Researcher: An aspartate stands out among the alanines, leucine and polar residues along one helix of our target, the bacterial hydrogenase maturation factor HypA. How does the starting minibinder meet it?

Target sequence: MRDLRSGGGVMDEHEVASQVLAAVDNAAYRNSATRISTVHLAIGGRRVLDLNRLQSAFAVAARGTVAEGAQLSVKVLPVRHRCRNCGNNFEASPADCACPACGHPHTEMIGGEELQLLDMELADVA

Starting binder: SKEERKRRALEIIEKIKNSSDPDEIRRLLDELLEVFSKSELMSLYQNIREALKKYPKIRGEFVERLLSKDN

Predicted starting complex, target first:
């Protein structure tokens, strides 16, 4: 598992596709891979991304590379918070992050901005 | 400005693309890593990758440094 984030900013689908391509290049280089069929990603739910646009942006970015034609398999991870008052860890909505246990409005995000390469699948020789 | 910084980065990338000297290429990549943020370089990764298409070992070295870079 490889963490691809460069910080907690908003990124568009083209920037994410470039980060994924860089990670694929690095993994292929380390493993001497010649062809990739599927890239498995985990993306935090706090990131506002259109997954269809991401697949299209990656398809363009991967032309002529070992990942040409590869599918992106994306797992969306929940947004998680920890209450600053009582310490409760909970799944929060993007718009409402008050603590469900004690009602305290000040909670800290502890998950939801992930961009991680989980695994890659090599293409079989036809 | 953001646009000016992008233009500066693209100038360095063009020098890499036109170079046949691996030592010069590595020096120019060092400059990219020193001057520009991880986010700026990631936004230009496809340009950098194309410039390094003849040098896969140097690209591999660069990508490791880029992915390890602090923001």

Modeller: That is target Asp25. From binder helix 3, Tyr45 hydrogen-bonds to it and Arg49 forms a salt bridge, while binder helix 4 reaches target Ala22, Asn26 and Arg30. All structures and binding effects here are computed, and only experiments could confirm them.

Researcher: Each trial modifies the incumbent, the best binder so far. What about Y45L+R59K?

Modeller: Tyr45 also rests on target Leu21 and Ala22, while Arg59 only brushes Asp25. The pair is predicted to bind far worse, with no reliable placement on the target. Leucine lacks tyrosine's reach and hydroxyl, which may matter, though neither replacement is isolated.

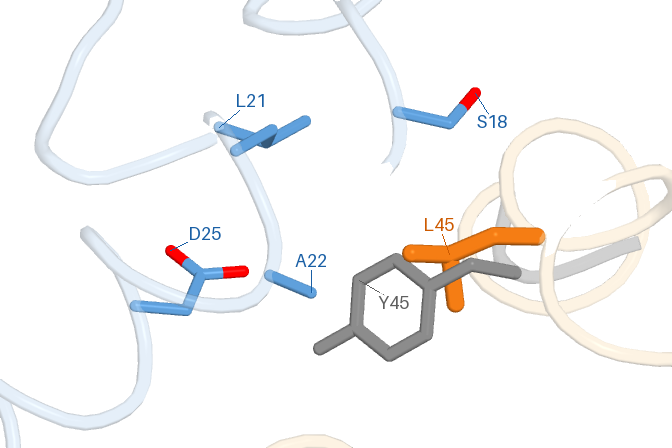
Binder Y45L beside target Ser18, Leu21, Ala22 and Asp25, with the old side chain gray, the new orange and target residues blue. In every panel, a dashed line is a polar contact in that particular model; some don't hold up in repeat predictions, and the text doesn't count them.

Researcher: And K38I+R49N+E64K?

Modeller: Lys38 grazes target Arg5, Arg49 contacts Leu21, Asp25 and Thr65, and Glu64 pairs with Arg30. This variant is expected to be a much weaker binder. Its geometry is uncertain, but both salt bridges presumably go: asparagine is short and neutral, and lysine would repel arginine.

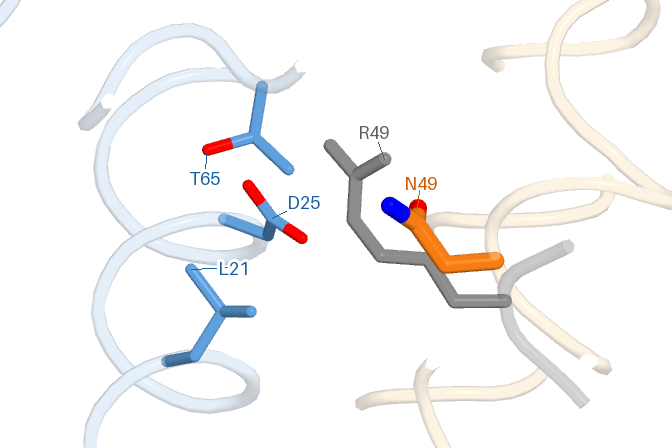
Binder R49N beside target Leu21, Asp25 and Thr65.

Researcher: How does S43Y+Y45M+Q46N fare?

Modeller: Ser43 skims target Glu15, Tyr45 bonds to Asp25, and Gln46 hydrogen-bonds to Ser18 while touching Ala61. The set is predicted to be strongly deleterious. New contacts are unresolved, but methionine has no hydroxyl, and asparagine may fall short of glutamine's partners.

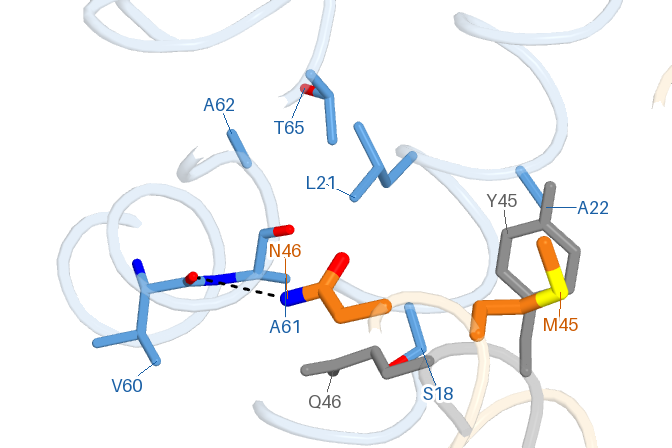
Binder Y45M+Q46N near target Ser18, Leu21, Ala22 and Ala61.

Researcher: What happens with K38M+M42H?

Modeller: Lys38 hardly reaches target Arg5, whereas Met42 lies against Gln19 and Ala22. These replacements are predicted to weaken binding greatly, and no dependable complex emerges. Polar histidine may be a poor substitute for flexible, nonpolar methionine.

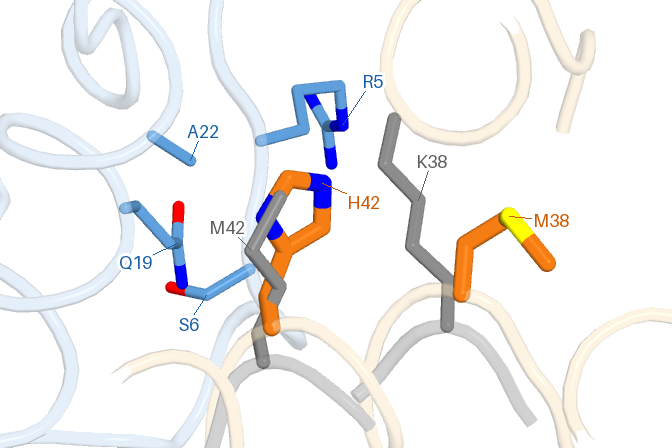
Binder K38M+M42H near target Arg5, Ser6, Gln19 and Ala22.

Researcher: And Q46S+K57Y+E64R?

Modeller: Gln46 meets target Ser18 and Ala61, Lys57 brushes Tyr29, and Glu64 pairs with Arg30. The variant is predicted to bind far worse. Without a trustworthy structure, I can only infer that serine is too short or that the new arginine repels target Arg30.

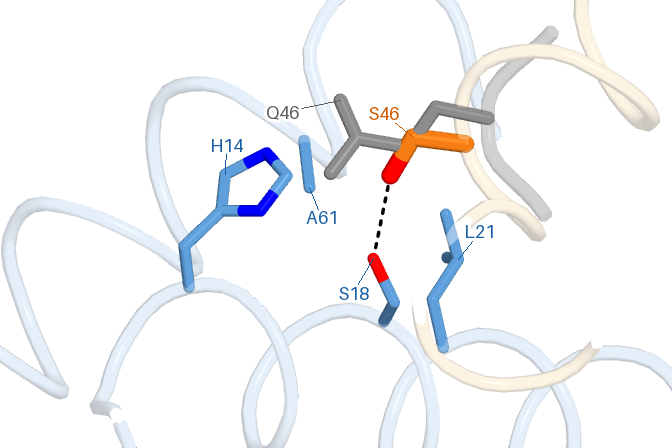
Binder Q46S near target His14, Ser18, Leu21 and Ala61.

Researcher: What about Y45G+R49M?

Modeller: Both original residues contact target Leu21 and Asp25. A much weaker binder is expected, with no settled orientation. Neither new side chain can supply the polar bonds to the aspartate, and glycine may also loosen the binder's helix.

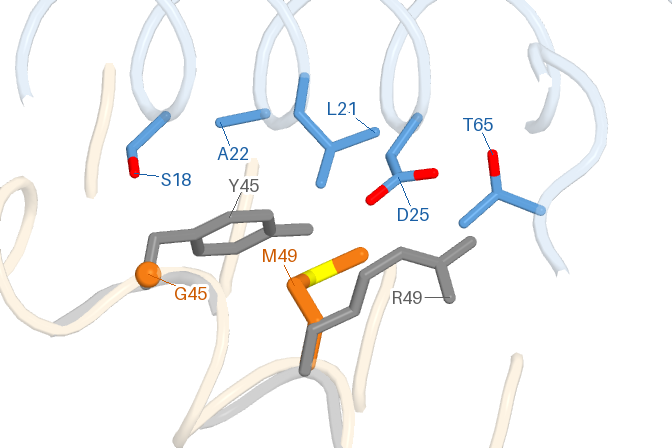
Binder Y45G+R49M, overlaid on the incumbent's pose, near target Leu21, Ala22, Asp25 and Thr65.

Researcher: How about V63Y+E64R+N71Q?

Modeller: Val63 sits on target Ala22 and Asn26, Glu64 pairs with Arg30, and Asn71, in the binder's tail, grazes target Ser6. Together the replacements are predicted to weaken binding. The arrangement is unclear, but crowding by tyrosine and the charge reversal are both plausible causes.

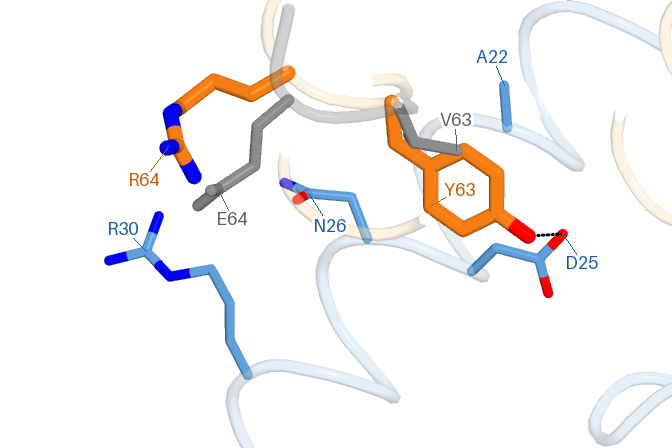
Binder V63Y+E64R near target Ala22, Asp25, Asn26 and Arg30.

Researcher: And Y45H+N71L?

Modeller: Tyr45 spans target Leu21, Ala22 and Asp25, while Asn71 scarcely meets Ser6. This pair is predicted to be strongly deleterious, and its contacts cannot be assigned. Histidine can hydrogen-bond, but its smaller ring may not cover the nonpolar patch and reach the aspartate at once.

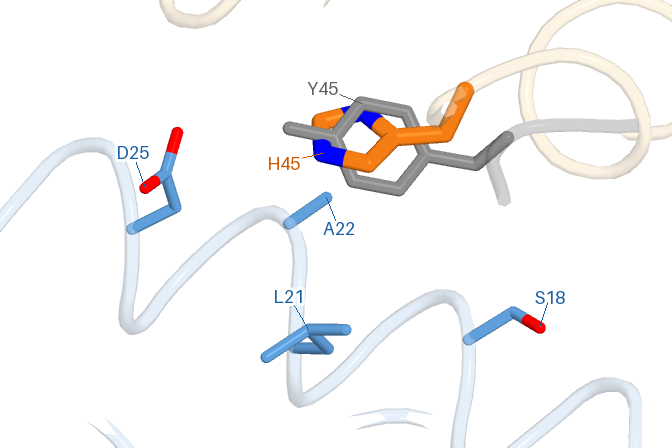
Binder Y45H beside target Ser18, Leu21, Ala22 and Asp25.

Researcher: What does S43N+P56A+L67A do?

Modeller: Ser43 and Pro56 lightly touch target Glu15 and Tyr29 respectively, and Leu67 rests on Ala22 and Asn26. The result is expected to be a weaker binder. Its placement is uncertain, though trimming leucine to alanine probably sacrifices packing.

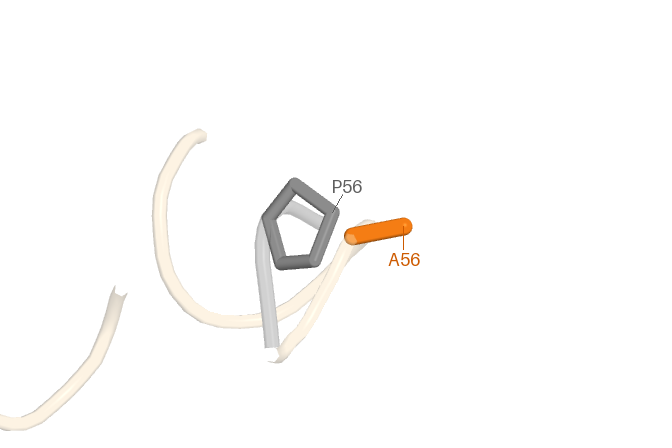
Binder P56A, overlaid on the incumbent's pose, with no target residue close enough to draw.

Researcher: And Y45F+R49Y+P56M?

Modeller: Tyr45 and Arg49 share target Asp25, and Pro56 skims Tyr29. This combination is predicted to bind far worse, leaving no credible bound structure. Phenylalanine keeps the ring without the hydroxyl, and tyrosine lacks arginine's charge, suggesting that aromatic bulk alone cannot satisfy the aspartate.

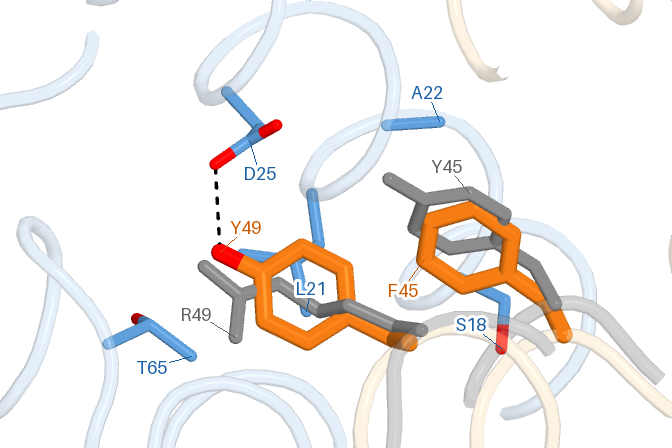
Binder Y45F+R49Y near target Leu21, Ala22, Asp25 and Thr65.

Researcher: What about Y45N+E64L?

Modeller: Tyr45 covers target Leu21 and Ala22 and bonds to Asp25, while Glu64 pairs with Arg30. The replacements are predicted to weaken binding sharply. No new contacts can be trusted, but losing a ring and a charge could undermine both binder helices' hold.

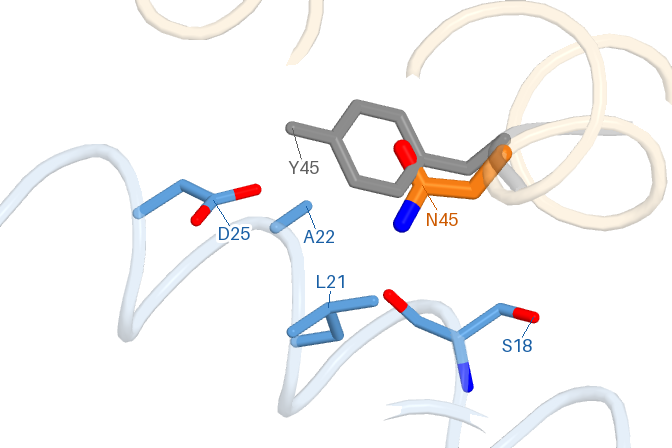
Binder Y45N, overlaid on the incumbent's pose, near target Leu21, Ala22 and Asp25.

Researcher: And M42F+S43H?

Modeller: Met42 lies against target Gln19 and Ala22, and Ser43 just reaches Glu15. This variant is predicted to bind better and becomes the incumbent. Phe42 presses against target Ser18 and Gln19, with a backbone hydrogen bond to Ser18, while His43 rests on Glu15.

Elsewhere, binder Ser39 gains a hydrogen bond to target Glu15, Gln46 gains one to the Ala61 backbone, and Glu64 adds a salt bridge to Arg2, although Leu67 leaves Ala22. The two rings may seat helix 3 more snugly, but neither can be credited alone.

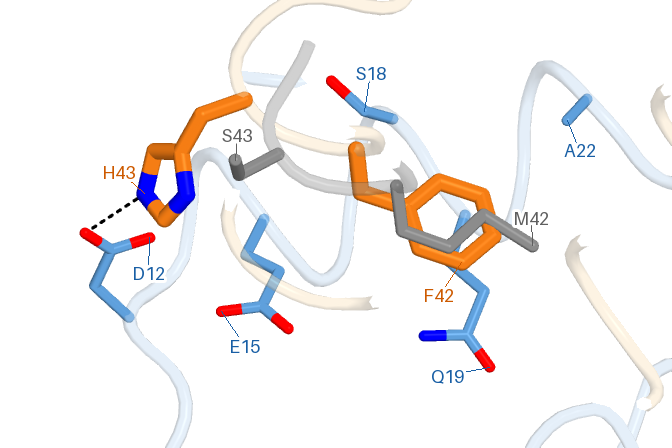
Binder M42F+S43H near target Glu15, Ser18, Gln19 and Ala22.

Researcher: From there, what does F42L+Q46L+P56D do?

Modeller: Phe42 contacts target Ser18 and Gln19, Gln46 bonds to the Ala61 backbone, and Pro56 now rests on Tyr29. The set is predicted to be deleterious. Leu42 keeps only target Gln19, Leu46 touches Ala61 without a hydrogen bond, and Asp56 hardly reaches Tyr29. Those losses probably outweigh binder Leu67 regaining target Ala22.

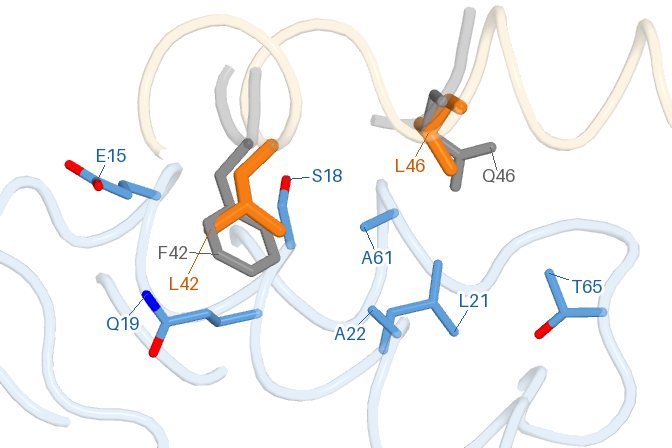
Binder F42L+Q46L near target Ser18, Gln19 and Ala61.

Researcher: How about P22E+S39K+G60F?

Modeller: Binder Pro22 has no steady partner, Ser39 hydrogen-bonds to target Glu15, and Gly60 grazes Asn26. This design is expected to be a much stronger binder, so all three replacements carry forward. Phe60 lies across target Asn26, Tyr29 and Arg30, with a backbone hydrogen bond to Asn26. Lys39 leans on target Glu15 without serine's hydrogen bond, binder Glu22 makes no lasting contact, and Arg49 loses packing against target Asp25 but keeps the salt bridge.

Filling the space beside glycine with a ring is the likeliest explanation, though the trial does not isolate it.

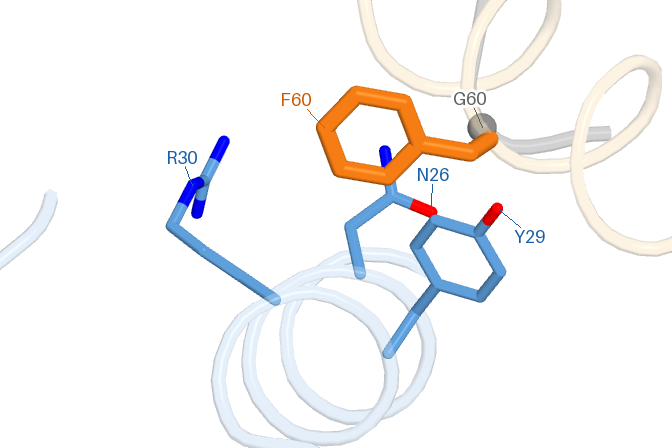
Binder G60F beside target Asn26, Tyr29 and Arg30.

Researcher: And R59H+F60W?

Modeller: Arg59 now lies against target Asp25, and Phe60 covers Asn26, Tyr29 and Arg30. The pair is predicted to bind worse. His59 still touches target Asp25, but Trp60 loses Arg30 and the backbone hydrogen bond. Binder Pro56 leaves target Tyr29, and Leu67 shifts from Ala23 to Ala22 and Asn26, so the larger ring may displace helix 4.

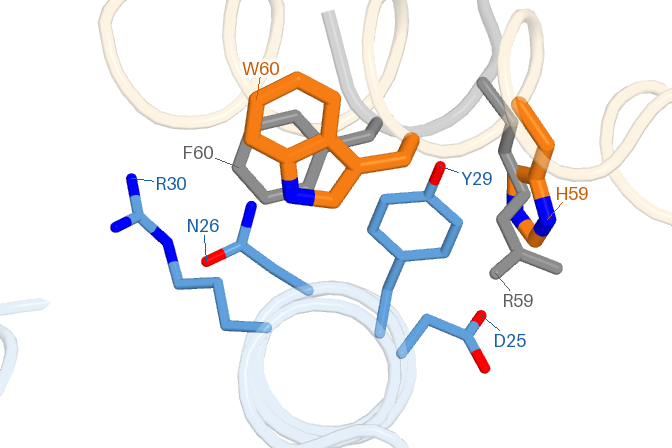
Binder R59H+F60W near target Asp25, Asn26, Tyr29 and Arg30.

Researcher: What happens with K38Y+Q46F+L67I?

Modeller: In the incumbent, Lys38 and Gln46 hydrogen-bond to the target backbone at Arg5 and Ala61 respectively, and Leu67 touches Arg2 and Ala23. These replacements are predicted to weaken binding. Tyr38 merely brushes target Gln19, Phe46 grazes Ala61, and Ile67 has no steady partner. The rings apparently cannot reproduce those bonds, and isoleucine's different branching may spoil the fit.

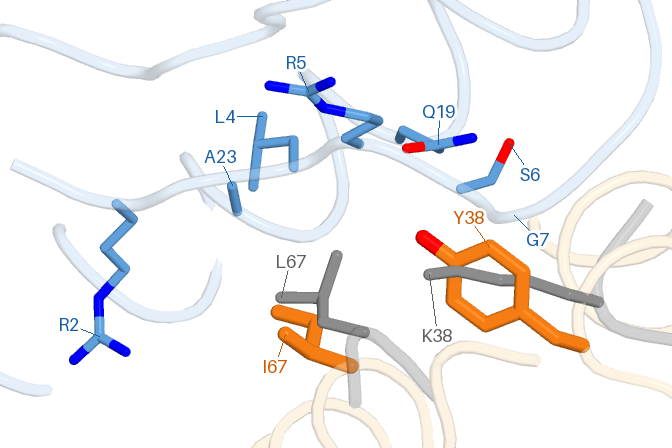
Binder K38Y+L67I near target Arg2, Arg5, Gln19 and Ala23.

Researcher: And K38L+P56A+E64L?

Modeller: Lys38 bonds to target Arg5, Pro56 rests on Tyr29, and Glu64 bridges Arg2 and Arg30 while hydrogen-bonding to Asn26. A far weaker binder is expected. Leu38 and Ala56 still touch their partners, though the Arg5 hydrogen bond goes, and Leu64 only skims target Asn26. Binder Arg59 and Leu67 also lose target Asp25 and Arg2 respectively. Removing the glutamate's polar network probably costs most.

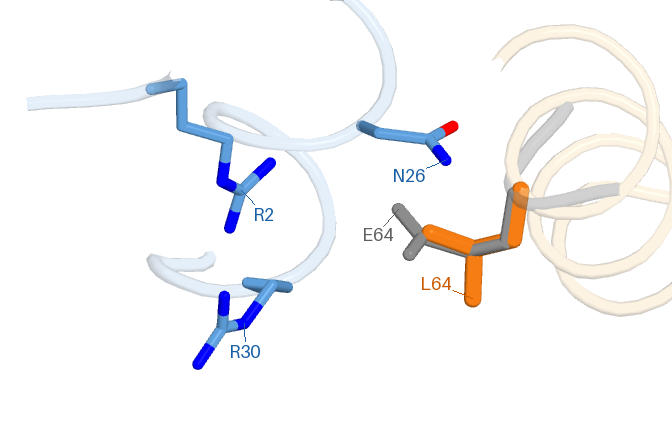
Binder E64L beside target Arg2, Asn26 and Arg30.

Researcher: What about N47Q+D70N?

Modeller: Binder Asn47 has no steady target contact, and Asp70 brushes target Arg5. The pair is predicted to be neutral, so the incumbent stays. Neither new residue engages the target, which probably explains the indifference.

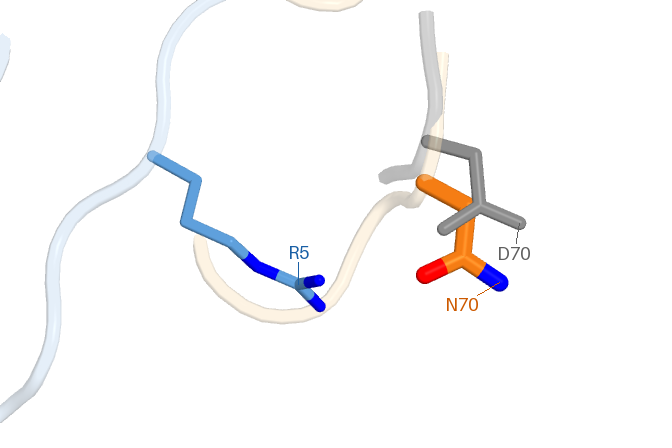
Binder D70N near target Arg5.

Researcher: And D70Q+N71G?

Modeller: Asp70 grazes target Arg5, while Asn71 now has no regular partner. The variant is predicted to bind about as well as the incumbent and is not adopted. Gln70 makes no lasting contact and Gly71 only skims target Gly7, suggesting that the binder's tail contributes little.

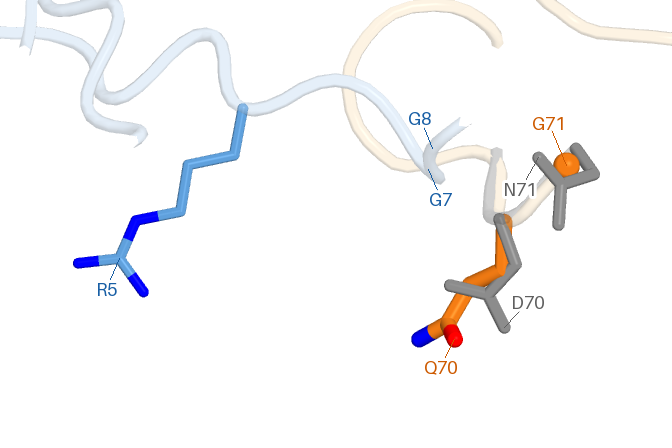
Binder D70Q+N71G near target Arg5, Gly7 and Gly8.

Researcher: Which design comes out best overall?

Modeller: The one carrying P22E+S39K+M42F+S43H+G60F. It is predicted to bind far better than the start, with a confidently modelled interface.

Final binder: SKEERKRRALEIIEKIKNSSDEDEIRRLLDELLEVFSKKELFHLYQNIREALKKYPKIRFEFVERLLSKDN

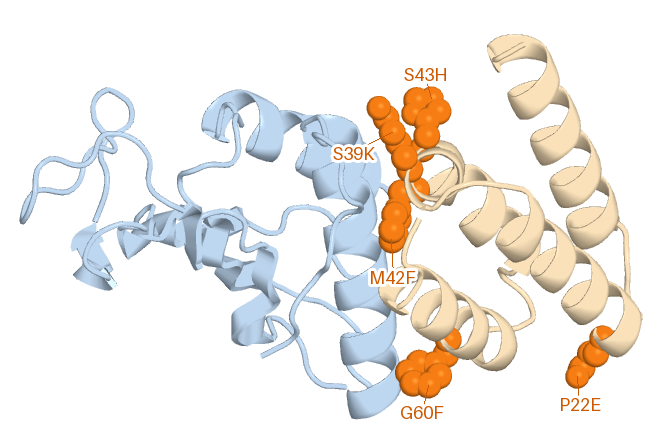
The whole final complex, with the target pale blue, the binder pale orange and side chains that differ from the start as orange spheres.

Researcher: So what does this target want from a binder?

Modeller: The predictions favor a polar centre flanked by aromatic packing. Binder Tyr45 offers a ring to target Leu21 and Ala22 and a hydroxyl to Asp25, while Arg49 supplies the matching positive charge. On either side, binder Phe42 covers target Ser18 and Gln19, and Phe60 covers Asn26, Tyr29 and Arg30.

They also favor an acidic residue at binder position 64, between target Arg2 and Arg30, hydrogen-bond donors like Lys38 and Gln46 facing the target backbone, and nonpolar packing from binder Pro56, Val63 and Leu67.

They argue against removing the aspartate's partners, neutralizing or reversing Glu64, shortening Gln46 or making it nonpolar, and enlarging Phe60 to tryptophan. Because every trial combines replacements, each preference for a single position remains an inference.